# Fitting an antibody to PduA

The antibody covers a surface of the bacterial propanediol utilization protein PduA where a helix lies beside a sheet, exposing hydrophobic side chains bordered by charged ones.

Target: MAKVSEALGMIETKGFISLVEACDAMMKAANVQFMGWDKVGSGLCSAFVTGDVAAVKAATDAGAAAAGRVGEVVSVQVIPRPHEDIAKILKTPPAKK

Starting antibody Fv: VH: EVQLVQSGAEVKKPGESLNISCKASGYTFTKYVMAWVRQLPGKGLEWMGIILPANSNARYSPSFQGQVTISADKSISTAYLQWRSLKASDSAVYYCARADDSDFRYDLWGRGTLVTVSS VL: QSVLTQPPSVSGAPGQRVTISCAGSSSNLDDGALVYWYQQLPGTAPKLLIYGNDKRASGVPDRFSGSKSGTSASLAITGLQAEDEADYYCQSLVISVNFYQVFGTGTKVTVL

The two are predicted to dock like this:
């Protein structure tokens, strides 16, 4: 019985302005679920989405492009098969519809 | 010195247009977010919306979408709040406030602009 | 519409502890939202007290503290002083499909 794996996408920006633009673009570009965001420190912010690997990659590409137009994107990560405990580490429950 | 200077009090009639201003000085205008906040007489604070002066992208509270226009002129470090047609219910104090982009905190406020709309 | 609900007033004697609740919903004060607190003295602009749920702004005494749990947040003022008599507002920041912020209804703190 195969479990549908959800990929995890993450964008890290300098400051909230770039993160807001990233989140808007990620959610509009693909069928992904907003998982949450976290402030990492020193003005760094991260946002997380889940969904199919292809959807997550499309979302993070669009999000990074949008964020890069207004500020600095520090990193973009796609984890195709995240460990089940990743949601617990983020301290933010997945966003609901 | 770091400050926000708002335009002076306004007395208007219903149906008139209005543009009030908030001039920033002492910091790099385009590196911060500027918000507008309404306070009706004897009431609490209401977040109206924000603008990112660097690209003029504005976002509004659902309650104010279509009611006002928020804009900025980065060449003179000034944000604006505009009405095309004032209503008596627009009588309030309007604050501008700067948000720090790293924690999105409103740590600098203007002194407010009193707008009175009456016949 | 969605608002953050605060008690209209709370009171305490000098030296006492008072708390101000800020009740929201999953749409305006979810686990991912950031909560802020502002003090407004009569006739003045608001002043930031707490940001990011529990961090004090520069120059704010440590007798002010913030916390957040579920869809609620709280401001505590210990060692209540006469100068603390003011209106207090919570505010939430929600980063989602539509960025926006919501203020609470406000609480008048009276020092007896």
């Amino acid at each position: 019985m195969a479990k549908v794996s959800e990929a995890l996408g993450m964008i890290e920006t300098k400051g909230f302005i770039s993160l807001v633009e990233a989140c808007d673009a990620m959610m509009k570009a693909a069928n992904v679920q907003f998982m949450g965001w976290d402030k990492v420190g020193s003005g760094l912010c991260s946002a997380f989405v889940t969904g199919d690997v292809a959807a997550v990659k499309a979302a993070t590409d669009a999000g990074a492009a949008a964020a890069g137009r207004v500020g600095e994107v520090v990193s973009v990560q796609v984890i195709p098969r995240p460990h089940e405990d990743i949601a617990k580490i983020l301290k933010t429950p997945p966003a609901k519809k | 010195e770091v400050q926000l200077v708002q335009s002076g009090a306004e007395v208007k009639k219903p149906g008139e247009s209005l543009n009030i201003s908030c001039k920033a000085s002492g910091y790099t205008f385009t590196k911060y977010v500027m918000a507008w906040v309404r306070q009706l007489p004897g009431k609490g604070l209401e977040w109206m919306g924000i603008i990112l002066p660097a690209n003029s992208n504005a976002r509004y509270s659902p309650s104010f979408q279509g009611q006002v226009t928020i804009s900025a002129d980065k060449s003179i470090s000034t944000a604006y709040l505009q009405w095309r047609s004032l209503k008596a219910s627009d009588s309030a104090v309007y604050y501008c406030a700067r948000a720090d982009d790293s924690d999105f905190r409103y740590d600098l406020w203007g002194r407010g602009t009193l707008v009175t709309v009456s016949s | 519409q969605s608002v953050l609900t605060q008690p209209p007033s709370v009171s305490g004697a000098p030296g006492q502890r008072v708390t101000i609740s800020c009740a929201g919903s999953s749409s305006n004060l979810d686990d991912g939202a950031l909560v802020y607190w502002y003090q407004q003295l009569p006739g003045t602009a608001p002043k930031l007290l707490i940001y990011g749920n529990d961090k004090r702004a520069s120059g704010v005494p440590d007798r002010f503290s913030g916390s957040k749990s579920g869809t609620s947040a709280s401001l505590a003022i210990t060692g209540l002083q006469a100068e603390d008599e003011a209106d207090y507002y919570c505010q939430s920041l929600v980063i989602s499909v539509n960025f926006y912020q919501v203020f609470g209804t406000g609480t008048k703190v009276t020092v007896l």

All structures and binding outcomes here are computed, not measured. Numbering is sequential along each chain; antibody residues are marked VH or VL, and unmarked residues are PduA's.

Initially, VH meets the helix at F16, I17, V20 and E21, while VL reaches across to W37. Each trial modifies the running best, beginning with this design.

## Trial 1: VL L34K

What happens when a CDR-L1 leucine becomes lysine?

Prediction: Binding is about unchanged. The leucine rests against F16 and W37. The variant cannot be placed reliably, so contacts do not explain this tolerance, and leucine stays.

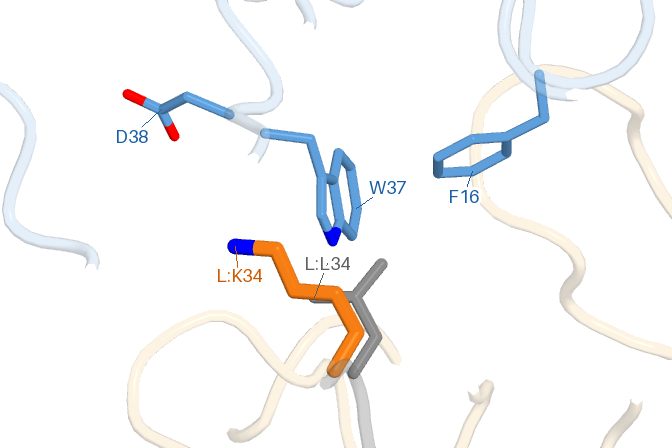
VL L34K, overlaid on the earlier pose, with the old side chain gray, the new orange, and PduA's F16, W37 and D38 blue. The close-ups each come from a single predicted structure, whose polar contacts are dashed; some don't hold up in repeat predictions, and the text doesn't count them.

## Trial 2: VH N57I/D101H/S102D

How do these replacements across CDR-H2 and CDR-H3 fare?

Prediction: They weaken binding and are dropped. VH N57 hydrogen-bonds to E21, VH D101 to the backbone of F16 and I17, and VH S102 only grazes PduA. Losing those bonds may matter, but the new pose is uncertain and no replacement is isolated.

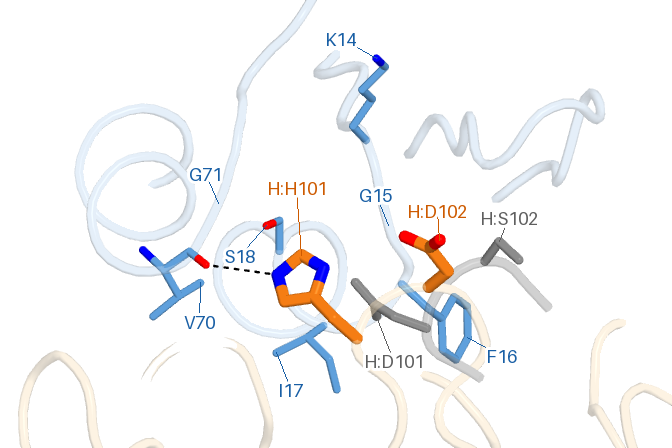
VH D101H/S102D near G15, F16 and I17.

## Trial 3: VL G32T

What does giving this CDR-L1 glycine a side chain do?

Prediction: Little changes. The glycine's backbone hydrogen bond to W37 gives way to threonine packing against P93, perhaps an even trade. Glycine is retained.

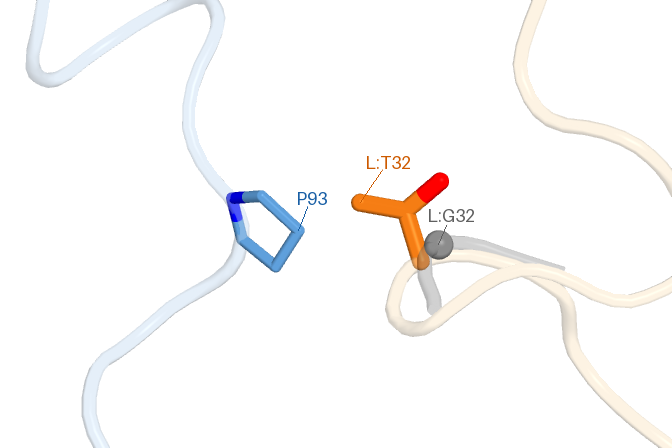
VL G32T beside P93, with the old binder overlaid on the new pose.

## Trial 4: VH D101T

What if this CDR-H3 aspartate becomes threonine?

Prediction: Binding weakens, so aspartate stays. Its side chain bonds to the backbone of F16 and I17 at the helix's start, where exposed amide groups typically welcome negative charge. Neutral threonine probably suits this less, though its placement is unresolved.

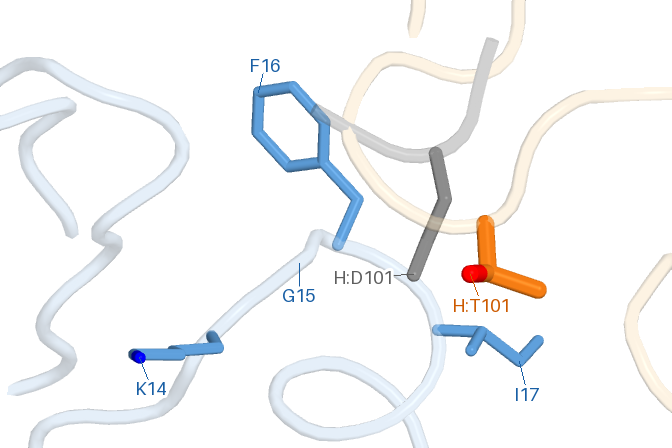
VH D101T near K14, G15, F16 and I17.

## Trial 5: VH D101K

How does lysine fare in the same place?

Prediction: It weakens binding and is discarded. No dependable pose emerges, but lysine's positive side chain cannot accept the hydrogen bonds that aspartate takes from F16 and I17, a likely cost.

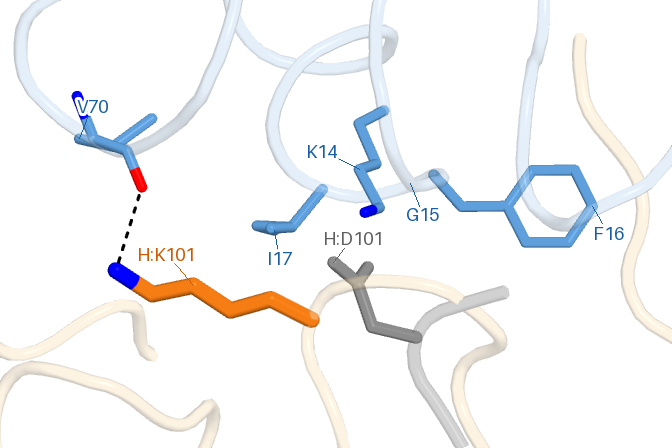
VH D101K near K14, F16, I17 and V70.

## Trial 6: VH L52M

What follows from exchanging leucine for methionine in CDR-H2?

Prediction: Binding holds roughly level. Leucine touches I17, and similarly hydrophobic methionine might do likewise, although its position is uncertain. The running best stands.

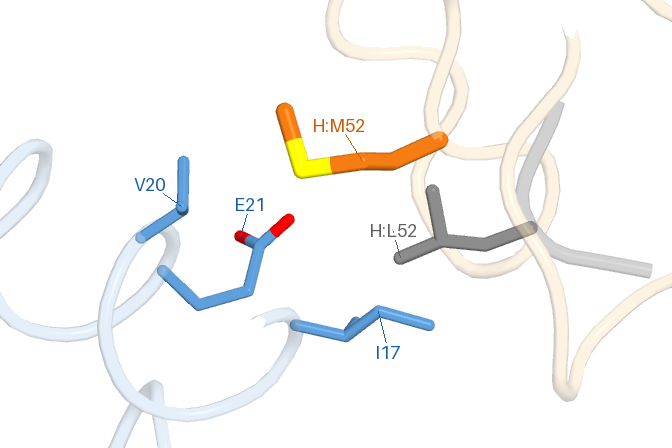
VH L52M beside I17, V20 and E21.

## Trial 7: VH R59N

What if asparagine replaces this CDR-H2 arginine?

Prediction: Binding is weaker, and arginine remains. It lies against V20 and forms a salt bridge with E21. Shorter, uncharged asparagine cannot form that bridge, a plausible explanation without a reliable pose to check.

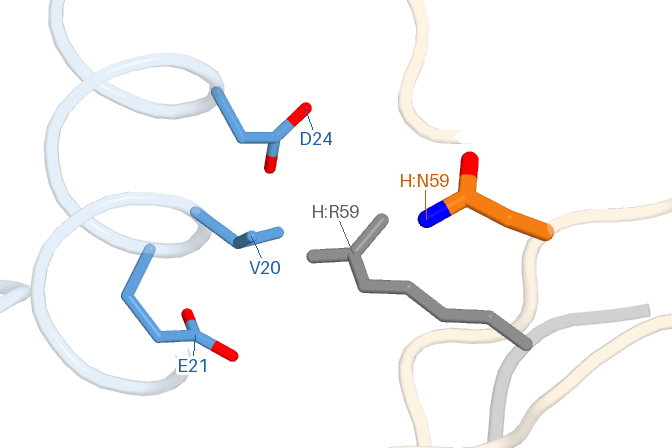
VH R59N near V20, E21 and D24.

## Trial 8: VH F104V and VL S96E/F99Y

How does binding respond to these replacements in both CDR3 loops?

Prediction: It stays much the same, and none is kept. In a shifted pose, VH V104 preserves phenylalanine's contact with F16, while VL Y99 adds F16 and I17 to the existing V20 contact. VL position 96 has no stable partner before or after. Extra contacts need not mean improvement.

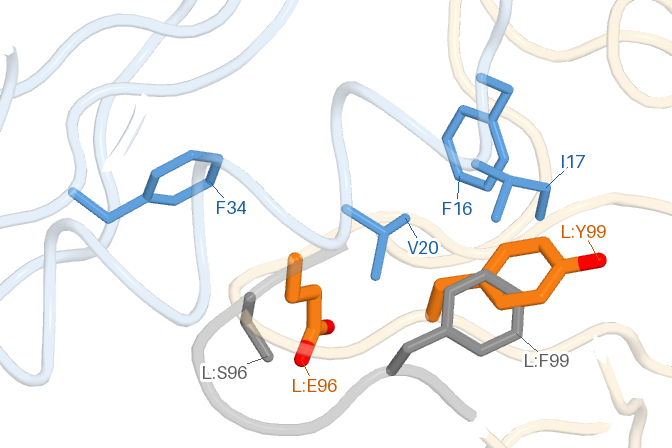
VL S96E/F99Y with F16, I17, V20 and F34.

## Trial 9: VH A54I and VL I95V/V97P

What comes of reshaping hydrophobic side chains in CDR-H2 and CDR-L3?

Prediction: The combination strengthens binding and becomes the running best. VH I54 reaches V70, where alanine had no lasting contact. VL V95 trades F16 for F34 and keeps W37, adding a backbone hydrogen bond to it. VL P97 leaves M27 and merely brushes F34.

The pose also shifts, bringing VH L52 against E21, VH N55 into a hydrogen bond with E21, and VH R59 against D24. The benefit may lie in this overall fit; no single replacement can be credited.

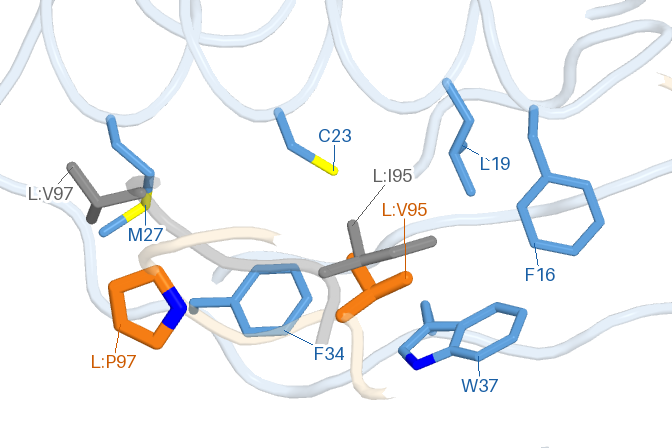
VL I95V/V97P near F16, M27, F34 and W37.

## Trial 10: VH S102E

What does glutamate do in place of this CDR-H3 serine?

Prediction: It strengthens binding greatly and is carried forward. Serine's backbone hydrogen-bonds to K39, whereas glutamate lies against G43 in a loop. Longer reach and negative charge near K39 might help, but no salt bridge appears, and the contacts hardly explain so large a gain.

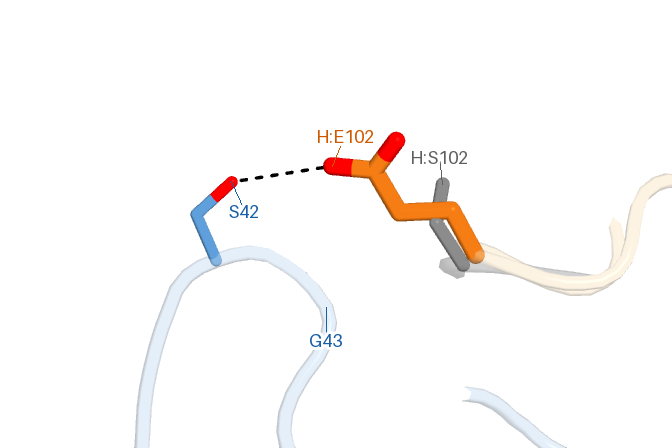
VH S102E beside S42 and G43.

## Trial 11: VH P53V

What if a CDR-H2 proline becomes valine?

Prediction: Binding strengthens, and valine joins the running best. Neither residue steadily touches PduA, yet VL P97 now settles against M27. The effect seems indirect, perhaps because removing proline's ring lets the loop adjust.

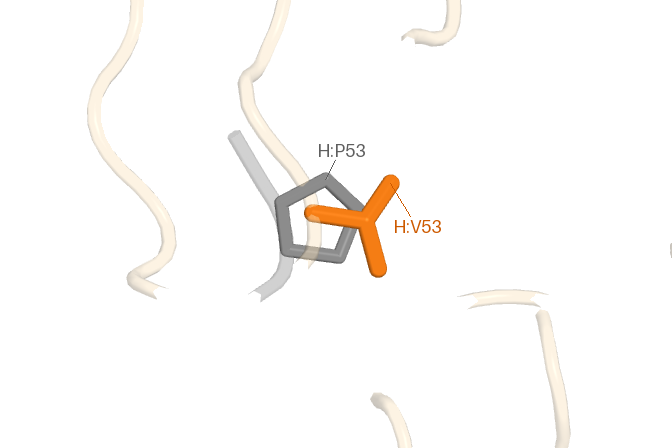
VH P53V, with no target residue close enough to draw.

## Trial 12: VH D101E

What happens when this aspartate is lengthened to glutamate?

Prediction: Binding weakens sharply, so the replacement is rejected. Glutamate retains the packing against G15 and I17 and the main-chain bond with F16, but loses the side-chain bonds to the backbone of F16 and I17. Elsewhere, VH R59 loses a salt bridge with D24, and VL P97 leaves M27 and F34. Charge alone is apparently insufficient: length matters too.

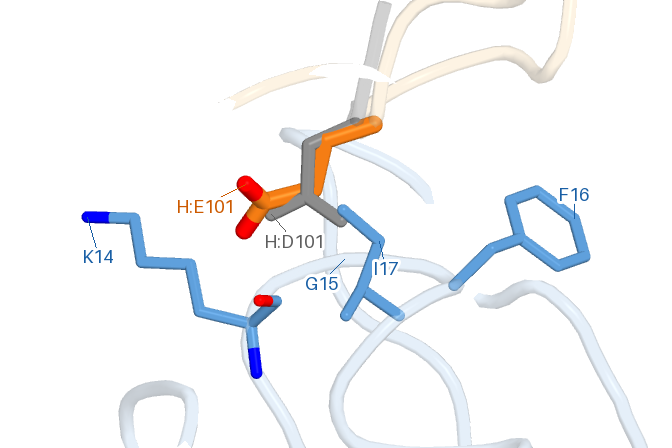
VH D101E near K14, G15, F16 and I17.

## Trial 13: VH D103Y and VL G32S/S96G

How does a CDR-H3 tyrosine fare alongside two small VL replacements?

Prediction: Binding barely moves, and the set is left behind. VH Y103 exchanges aspartate's salt bridge with K39 for packing against K39 and S42. Where glycine skimmed W37, VL S32 rests against it and hydrogen-bonds to its backbone and to D38. VL position 96 remains marginal.

Meanwhile, VH E102 gains a backbone bond to K39 and VL V95 meets L19, but VH L52 loses I17. Gains and losses may cancel.

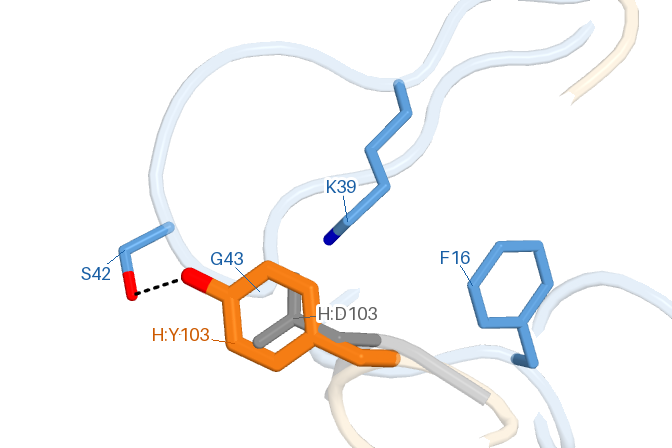
VH D103Y with F16, K39, S42 and G43.

## Trial 14: VL D30N

What does removing this CDR-L1 charge do?

Prediction: It leaves binding essentially unchanged and is not adopted. Aspartate grazes P94, while asparagine leans on P93, suggesting that charge matters little at this edge.

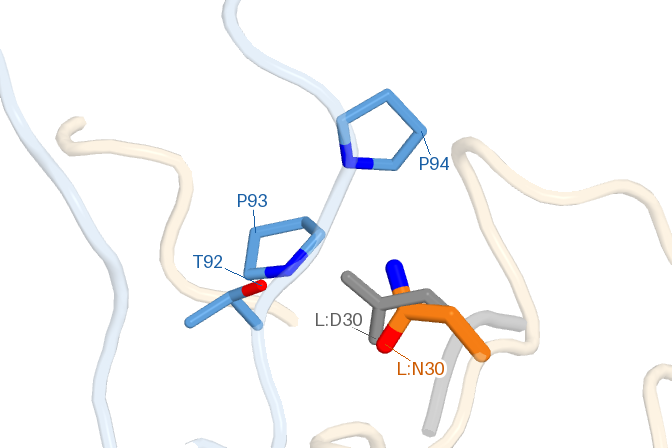
VL D30N beside T92, P93 and P94.

## Trial 15: VH D101T

How does this threonine fare in the current running best?

Prediction: Binding is much weaker, and aspartate stays. Threonine touches I17 and makes main-chain bonds with F16 and I17, but lacks aspartate's side-chain bonds and G15 contact. VL V95 gains F16 as VH L52 loses V20. As with glutamate, the missing side-chain bonds are the likely cause.

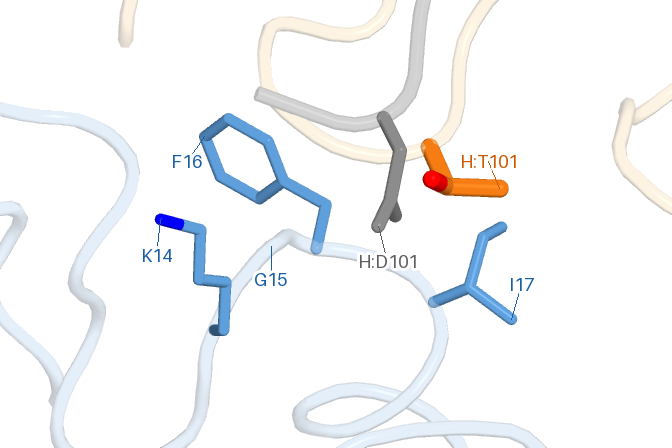
VH D101T with K14, G15, F16 and I17.

## Trial 16: VH E102D and VL L93V/V95T

What results from a shorter CDR-H3 acid plus two CDR-L3 replacements?

Prediction: Binding weakens greatly, and none is retained. Beforehand, VH E102 meets G43, VL L93 meets F16 and W37, and VL V95 meets W37. Shorter reach or added polarity could spoil this packing, but the variant has no trustworthy pose and the causes cannot be separated.

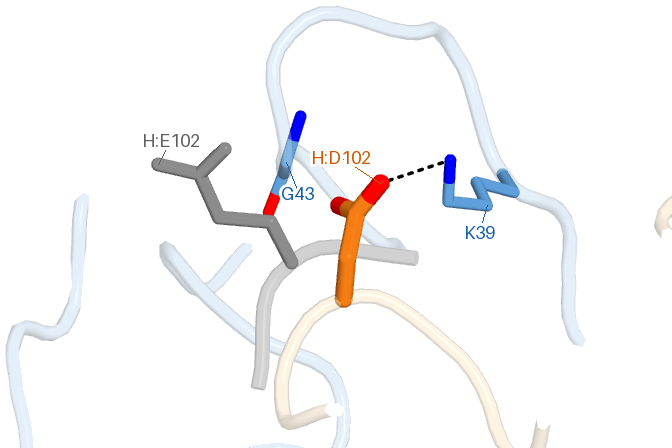
VH E102D near K39 and G43.

## Trial 17: VH E102D/F104D and VL S26T

What about two CDR-H3 aspartates with a CDR-L1 threonine?

Prediction: Together they weaken binding severely and are dropped. In the running best, VH E102 touches G43, VH F104 covers F16, and VL S26 has no regular partner. Charge beside hydrophobic F16 may be costly, as may the shorter acid, but the pose is unresolved and neither is tested alone.

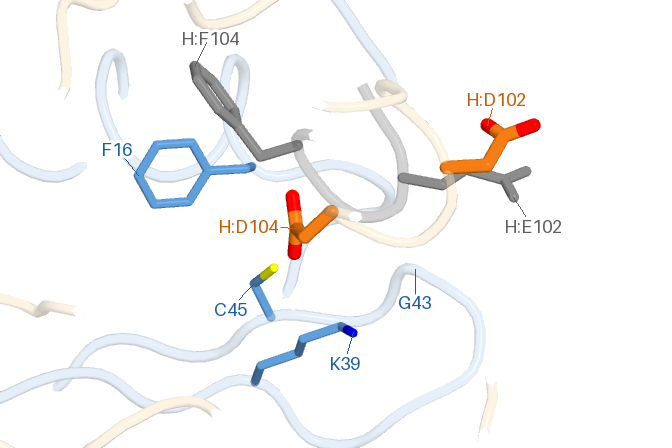
VH E102D/F104D near F16, K39, G43 and C45.

## What PduA wants from a binder

The best design carries VH P53V/A54I/S102E and VL I95V/V97P. It is predicted to bind far more strongly than the start, with a confidently modelled interface.

Final design: VH: EVQLVQSGAEVKKPGESLNISCKASGYTFTKYVMAWVRQLPGKGLEWMGIILVINSNARYSPSFQGQVTISADKSISTAYLQWRSLKASDSAVYYCARADDEDFRYDLWGRGTLVTVSS VL: QSVLTQPPSVSGAPGQRVTISCAGSSSNLDDGALVYWYQQLPGTAPKLLIYGNDKRASGVPDRFSGSKSGTSASLAITGLQAEDEADYYCQSLVVSPNFYQVFGTGTKVTVL

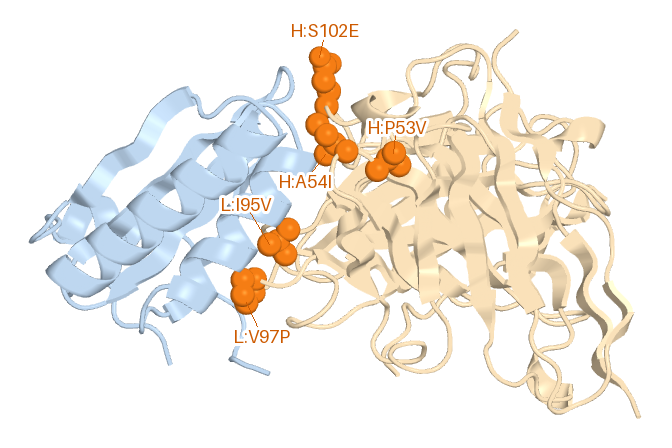
The final complex, with PduA pale blue, the antibody pale orange and the replaced side chains as orange spheres.

The predictions favor aspartate at VH 101, bonded to the backbone of F16 and I17, and glutamate at VH 102, reaching G43. Along the helix, they favor arginine at VH 59 to pair with E21 and D24, while VH N55 and VH N57 hydrogen-bond to E21.

The favored design covers the rest largely with hydrophobic side chains. VH V33 and VH L52 meet I17, VH F104 meets F16, VL F99 meets V20, and VL L34 and VL L93 span F16 and W37. VH I54, VL V95 and VL P97 are supported only as a group, while valine at VH 53 appears to help indirectly.

The predictions argue against replacing VH D101, even with glutamate, or exchanging VH R59 for a short neutral residue. They also disfavor combinations that shorten VH E102 while making the contacts with F16 or W37 smaller or more polar.